Mutating a minibinder against a PIN domain-containing protein

The surface this binder covers is mostly helical, with short stretches of loop, and carries both nonpolar and charged side chains. It belongs to a PIN domain-containing protein from Candidatus Marsarchaeota group 2. None of the binders here has been made or assayed, so every structure and binding effect is a prediction.

Target sequence: MLRSLITRWIFAVCWGRRELNATSVYVDSNVFIAPLLYDNPRSEAAAAVLRMIETKKVSAYTSTLTWDEVVWVVRRTLGKADSIEAGKKLLGFPNLRFIPTSEEVVRGAQGLVADWDLDPRDAIHIASALSKRVNILVSDDSDLNVPAGLRRLSTGSFIEERG

Starting minibinder, 87 residues: MSAKFEELLRRARERSNMSPRSQALLRRYLESFAEEAEAAGLGDEEVDDELVERFNRSFRMSLWGGPEGSAEEMRKQAEKLVERLKQ

Folding the sequences together gives this model.
Amino acid sequence: MLRSLITRWIFAVCWGRRELNATSVYVDSNVFIAPLLYDNPRSEAAAAVLRMIETKKVSAYTSTLTWDEVVWVVRRTLGKADSIEAGKKLLGFPNLRFIPTSEEVVRGAQGLVADWDLDPRDAIHIASALSKRVNILVSDDSDLNVPAGLRRLSTGSFIEERG
Amino acid sequence: MSAKFEELLRRARERSNMSPRSQALLRRYLESFAEEAEAAGLGDEEVDDELVERFNRSFRMSLWGGPEGSAEEMRKQAEKLVERLKQ
Repeated sequence: MLRSLITRWIFAVCWGRRELNATSVYVDSNVFIAPLLYDNPRSEAAAAVLRMIETKKVSAYTSTLTWDEVVWVVRRTLGKADSIEAGKKLLGFPNLRFIPTSEEVVRGAQGLVADWDLDPRDAIHIASALSKRVNILVSDDSDLNVPAGLRRLSTGSFIEERG
Repeated sequence: MSAKFEELLRRARERSNMSPRSQALLRRYLESFAEEAEAAGLGDEEVDDELVERFNRSFRMSLWGGPEGSAEEMRKQAEKLVERLKQ
């Protein structure tokens, strides 16, 4: 019963389109946030992922929600001026596409919240990735519940696999 | 480059376990910042914890969302940092 809602949604959105988007990855908000806030090995791995996108070694998606999360965190930690700059640079980030938080995505996220015990923001990210049939989610959140059809890689693991 | 800028670089390096690539980029960013600060007459700034923190944040911004290590982007971010320090 629990899996039937998300399985039906995956079929309707992802598998009903017939093509897997194997050339693109989905990048979580924290991959953008970490290099802005921290100087540690995880933040350097995240920066390396961003360099792969910017130099066109990998094509990437993220959500329009990512803009909200990045700008909010930067505003709280670094102030308004830096948050405006981060927002501009994120929206102009090379080789990065933003998936709208559409009604279709939200309906998928609702199912994920119900069936997979996901926070709403995580559910939006996962539903967004599935809506483009992307099979790799780059995220350092090791506790993230990912449904069938999606594989989570840490920033370090992604670099090792693709780098 | 003045002793204050060398001290800023030293303290910025102490704050993290930076890779050799990041350390090289930090040096380049300091050079851009020193040029903009000198042009603005800010060579007398005290090197305190707040300046070190603001410098490192500005450095990270200069690397984010564009060609990494770009002289133009570093100059733009250094100019913004100098403007904030004058306030």

Mutations are always in the binder. Each mutant is built on the running best and compared with it, beginning with the starting design.

R60A removes a long, positively charged side chain from helix 3. The starting design has no reliable placement on the target, so its Arg60 has no assignable partners. The mutant scores below the start. It cannot be placed either, which leaves the loss unexplained.

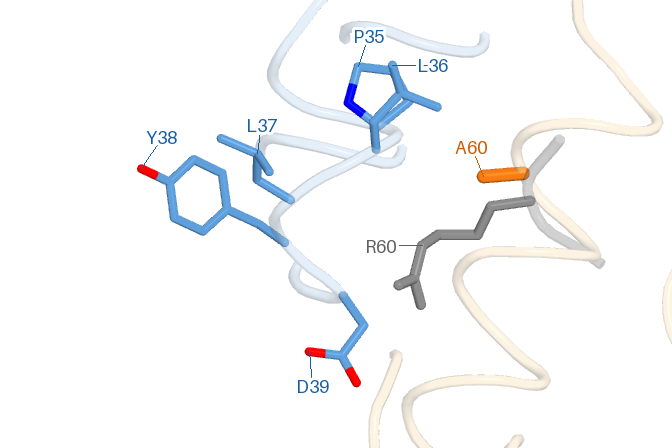
R60A near target residues Pro35 to Asp39, with the old side chain in gray, the new one in orange and the target's residues in blue. In every panel, a dashed line is a polar contact in that particular model; some don't hold up in repeat predictions, and the text doesn't count them.

E68D/E73K shortens an acidic loop residue and reverses a charge in helix 4, at positions whose contacts are unknown. The predicted effect is negative. The pose remains uncertain, and the two mutations cannot be judged separately.

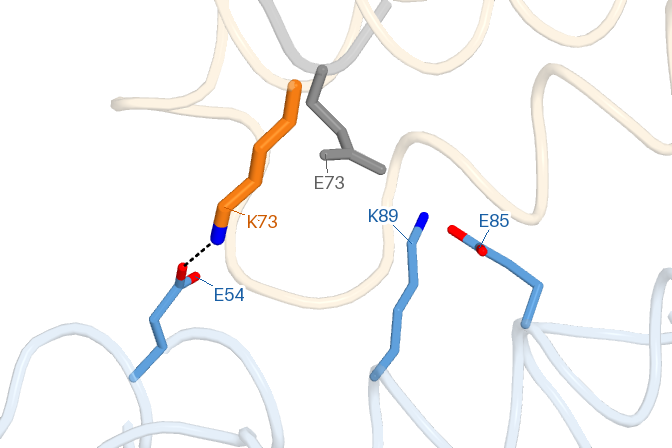
E73K with target Glu54, Glu85 and Lys89.

S19N/W64Y changes two loop residues, again without known partners. This pair is predicted to impair binding. No dependable interface emerges to show why, and the start remains the running best.

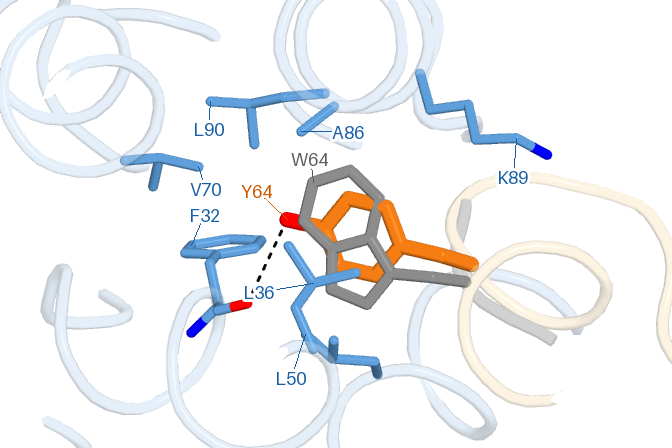
W64Y among target residues including Phe32, Leu36, Leu50 and Leu90.

W64F replaces the same loop tryptophan with a smaller, purely hydrocarbon ring. The mutant scores above the start and becomes the running best. The binder now takes a well-defined pose, with its Phe64 against target Phe32, Leu36, Leu50, Lys89 and Leu90. These residues, including the carbon stem of the lysine, form a hydrophobic patch that probably accommodates a phenyl ring more easily than a bulky indole.

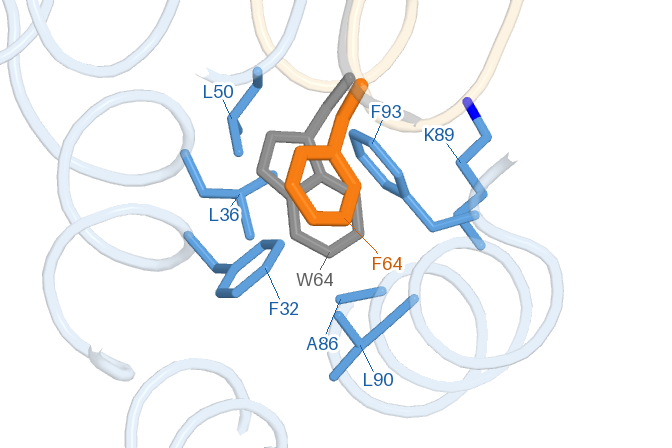
W64F with target Phe32, Leu36, Leu50, Ala86, Lys89, Leu90 and Phe93.

R15L puts leucine in helix 1, in place of an arginine that makes no consistent contact with the target. The predicted effect is negative, and the pose becomes uncertain. Contacts do not account for this, though an effect on the binder's own fold is possible.

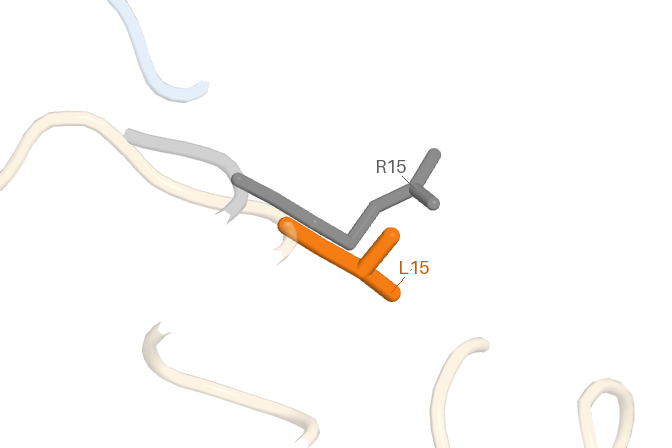
R15L, with no target residue near enough to draw.

F64Y adds a hydroxyl to the ring that rests on the target's hydrophobic patch. The mutant scores far below the running best and loses its defined placement. A likely reason is that the patch offers the hydroxyl too little room or no hydrogen-bond partner, which would also fit the result for S19N/W64Y.

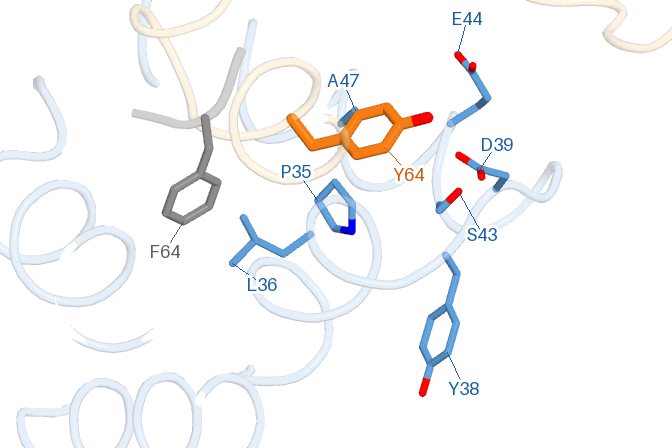
F64Y laid onto the earlier design's pose, with target residues including Pro35, Leu36, Tyr38 and Glu44.

F64L/E68Q swaps that ring for a branched aliphatic side chain and neutralizes binder Glu68, a loop residue salt-bridged to target Arg51. Together they are predicted to impair binding greatly. No reliable pose remains. Leucine may fill the patch less well, and glutamine cannot form a salt bridge, but either change could dominate.

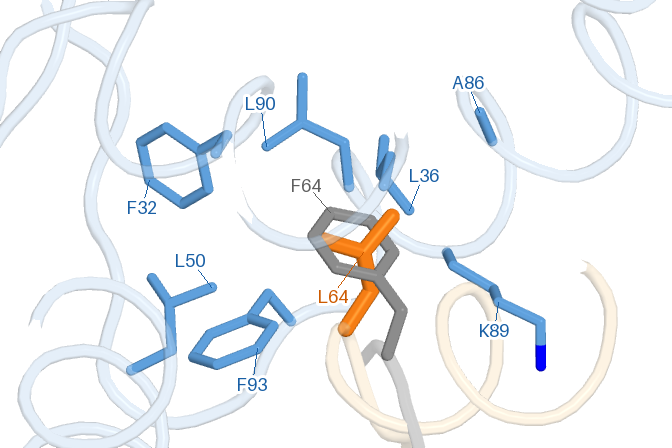
F64L beside target residues including Phe32, Leu36, Leu50 and Lys89.

Q77R/R84M alters helix 4, where binder Gln77 hydrogen-bonds to target Glu85 and binder Arg84 pairs with target Asp82. The mutant scores below the running best, and its placement is unresolved. Removing the charge opposite Asp82 is a plausible cost, although the arginine at position 77 may also contribute.

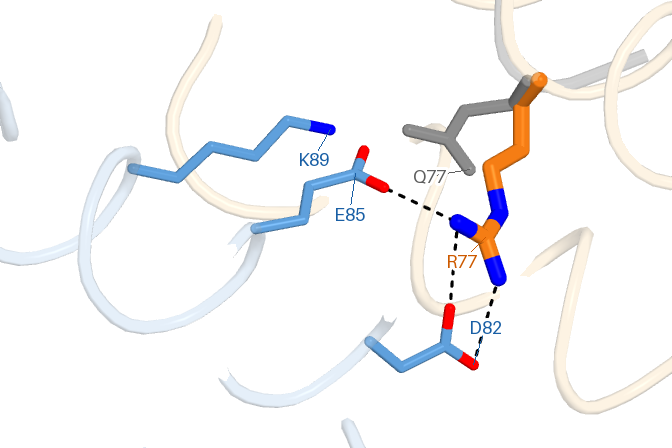
Q77R with target Asp82, Glu85 and Lys89.

N56R lengthens a helix 3 residue that only grazes target Asp39. The predicted effect is positive, and the mutation joins W64F in the running best. Binder Arg56 forms a salt bridge with Asp39, while binder Arg60 gains contact with target Leu37. Greater reach and a positive charge probably turn a marginal contact with this acidic loop residue into a useful one.

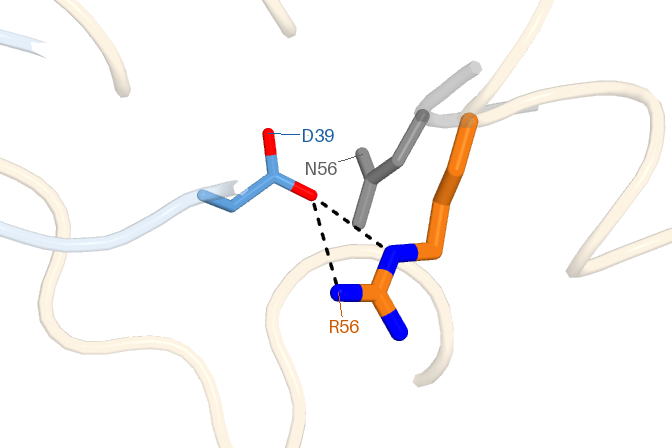
N56R and target Asp39.

M18P/Q77R puts proline at a loop position that brushes target Asp39 and Glu44, and again replaces the glutamine bonded to target Glu85. The predicted effect is strongly negative, with no trustworthy pose. Proline restricts the backbone and removes its amide hydrogen, which could distort the loop. Q77R appears in both this and an earlier losing pair, however, so proline cannot take all the blame.

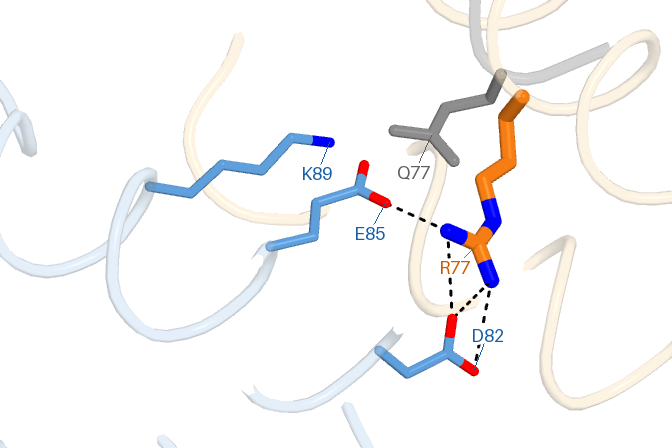
Q77R alongside target Asp82, Glu85 and Lys89.

M61I/G66A changes binder Met61 in helix 3, which lies against target Leu36, Asp82, Glu85 and Ala86 and hydrogen-bonds through its backbone to target Lys89. It also replaces loop Gly66, in light contact with target Glu54. The mutant scores far below the running best and cannot be placed with confidence. Isoleucine may lack methionine's flexible reach, or alanine may disfavor a turn that glycine allows.

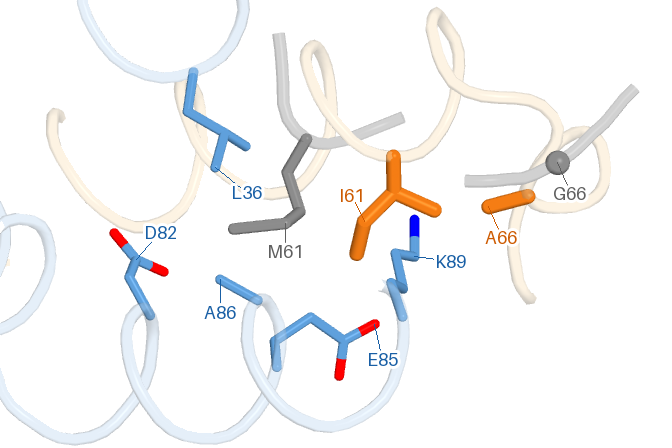
M61I/G66A laid onto the earlier design's pose, with target Leu36, Asp82, Glu85, Ala86 and Lys89.

S22R/R56L replaces a helix 2 serine hydrogen-bonded to target Glu44, along with the helix 3 arginine paired with target Asp39. The combination is predicted to improve binding, and both mutations are carried forward. Binder Arg22 takes over the salt bridge to Asp39 and leans on Glu44, while Leu56 hardly reaches Asp39. Binder Asn17 gains a backbone-to-backbone hydrogen bond with Asp39 and binder Arg60 meets target Tyr38, though binder Phe64 loses contact with target Leu90. Supplying the charge from helix 2 may seat the neighboring binder loop better, but neither mutation is tested alone.

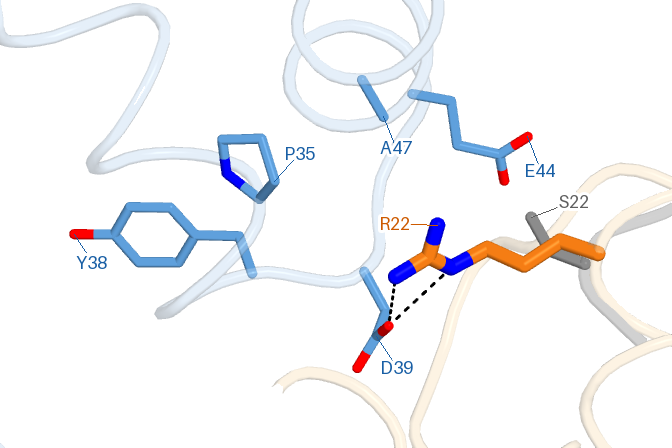
S22R with target Pro35, Tyr38, Asp39, Glu44 and Ala47.

R22L/E73Y removes the arginine that engages target Asp39 and Glu44, together with a helix 4 glutamate salt-bridged to target Lys89. The predicted effect is large and negative. The pose is no longer defined, plausibly because neither uncharged replacement can maintain the ion pair at its position.

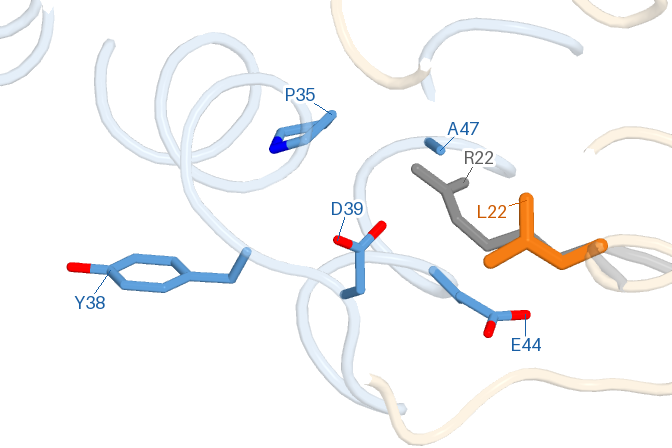
R22L laid onto the earlier design's pose, near target residues including Asp39 and Glu44.

S19R/L56Y enlarges binder Ser19, a loop residue that hydrogen-bonds to target Glu44 through both backbone and side chain, and binder Leu56, which skims target Asp39. This mutant scores far below the running best and has no settled placement. Arginine complements glutamate in charge but may not reproduce serine's short-range bonding geometry. The tyrosine's share of the loss is unknown.

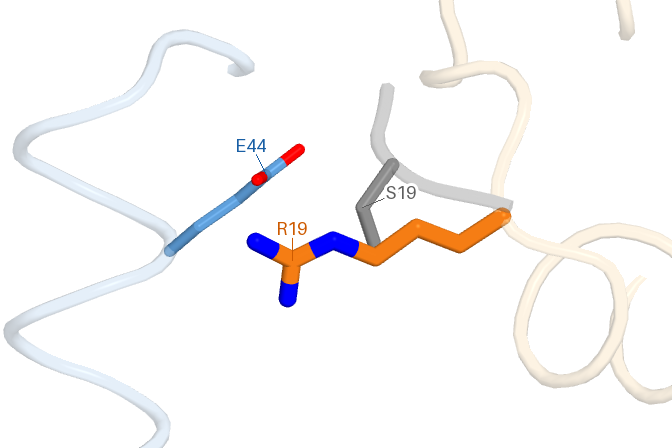
S19R and target Glu44.

L56I/R57M changes neighbors in helix 3, where binder Leu56 lightly touches target Asp39 and binder Arg57 rests on target Leu78. The pair is predicted to impair binding, although both new residues keep those contacts. Binder Arg60 shifts its hydrogen bond from the backbone of target Leu36 to that of Leu37 and stops packing against Asp39. Binder Asn17 loses target Pro41, while binder Phe64 regains target Leu90. A looser fit around Asp39 may outweigh the gains.

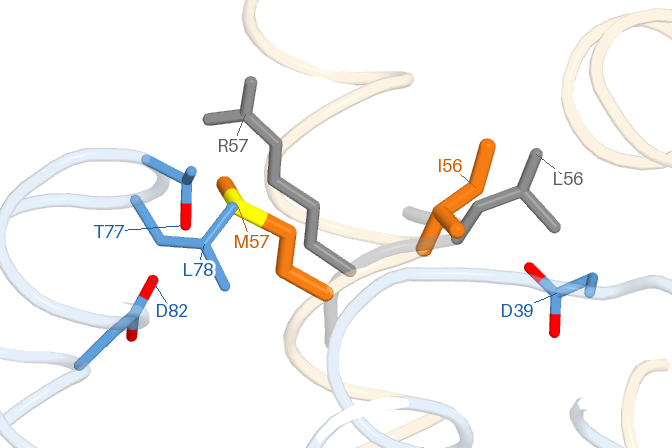
L56I/R57M with target Asp39, Thr77, Leu78 and Asp82.

R21K/Q77F replaces a helix 2 arginine close to the like-charged target Arg51, and the helix 4 glutamine bonded to target Glu85. The predicted effect is strongly negative. Neither new side chain holds a steady contact, and binder Met61 loses its packing against target Asp82. Phenylalanine cannot supply the hydrogen bond to Glu85, a reasonable but unisolated cause.

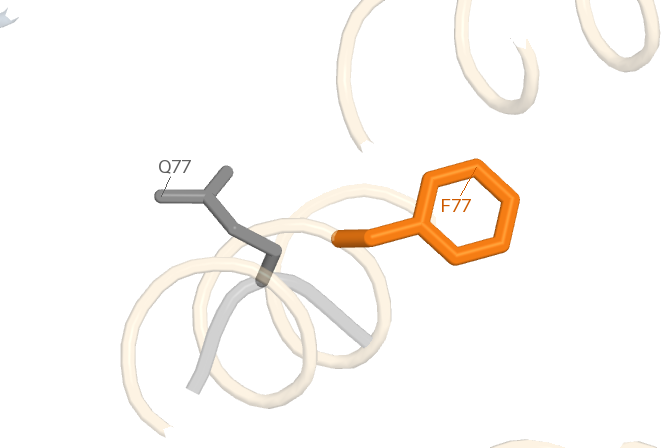
Q77F with the old binder laid onto the new pose, and no target residue close enough to draw.

N17D/K76R adds a negative charge at a loop position that touches target Pro41 and shares a backbone hydrogen bond with target Asp39. It also replaces a helix 4 lysine that has no lasting target contact. The mutant scores above the running best and takes its place. Binder Asp17 keeps the asparagine's contacts, and Arg76 finds no steady partner on the target, so the contacts do not explain the gain.

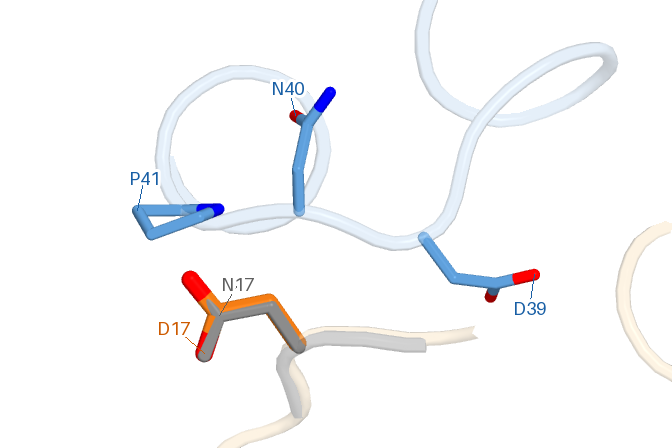
N17D with target Asp39, Asn40 and Pro41.

That mutant is the best design overall. It differs from the start by N17D/S22R/N56L/W64F/K76R, scores far above it, and has a confidently predicted interface.

Final sequence: MSAKFEELLRRARERSDMSPRRQALLRRYLESFAEEAEAAGLGDEEVDDELVERFLRSFRMSLFGGPEGSAEEMRRQAEKLVERLKQ

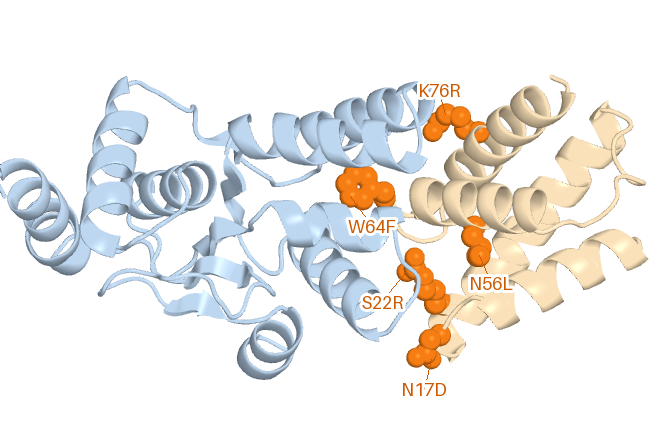
The whole final complex, with the target in pale blue, the binder in pale orange and the side chains that differ from the start as orange spheres.

For this target, the predictions favor a hydrophobic center surrounded by matched polar contacts. The clearest preference is for phenylalanine at binder position 64, against target Phe32, Leu36, Leu50 and Lys89. Tryptophan and tyrosine both fare worse in direct comparisons, as does leucine within a pair. Beside it, the flexible binder Met61 spans target Leu36 and the helix carrying Asp82 to Lys89.

Around target Asp39 and Glu44, the models favor positive charge and close hydrogen bonding. Binder Arg22 and Arg60 both pair with Asp39, the backbone at position 17 bonds to that residue's backbone, and the small Ser19 holds Glu44. Elsewhere, binder Glu68 and Glu73 pair with target Arg51 and Lys89, binder Gln77 and Lys80 engage target Glu85, and binder Arg84 meets target Asp82.

The predictions argue against stripping these polar partners without a substitute, and against bulkier or stiffer residues at binder positions 18, 19 and 66. Most of those warnings come from paired mutations, so they are less certain than the predicted benefits of a plain phenyl ring on the hydrophobic patch and an arginine within reach of target Asp39.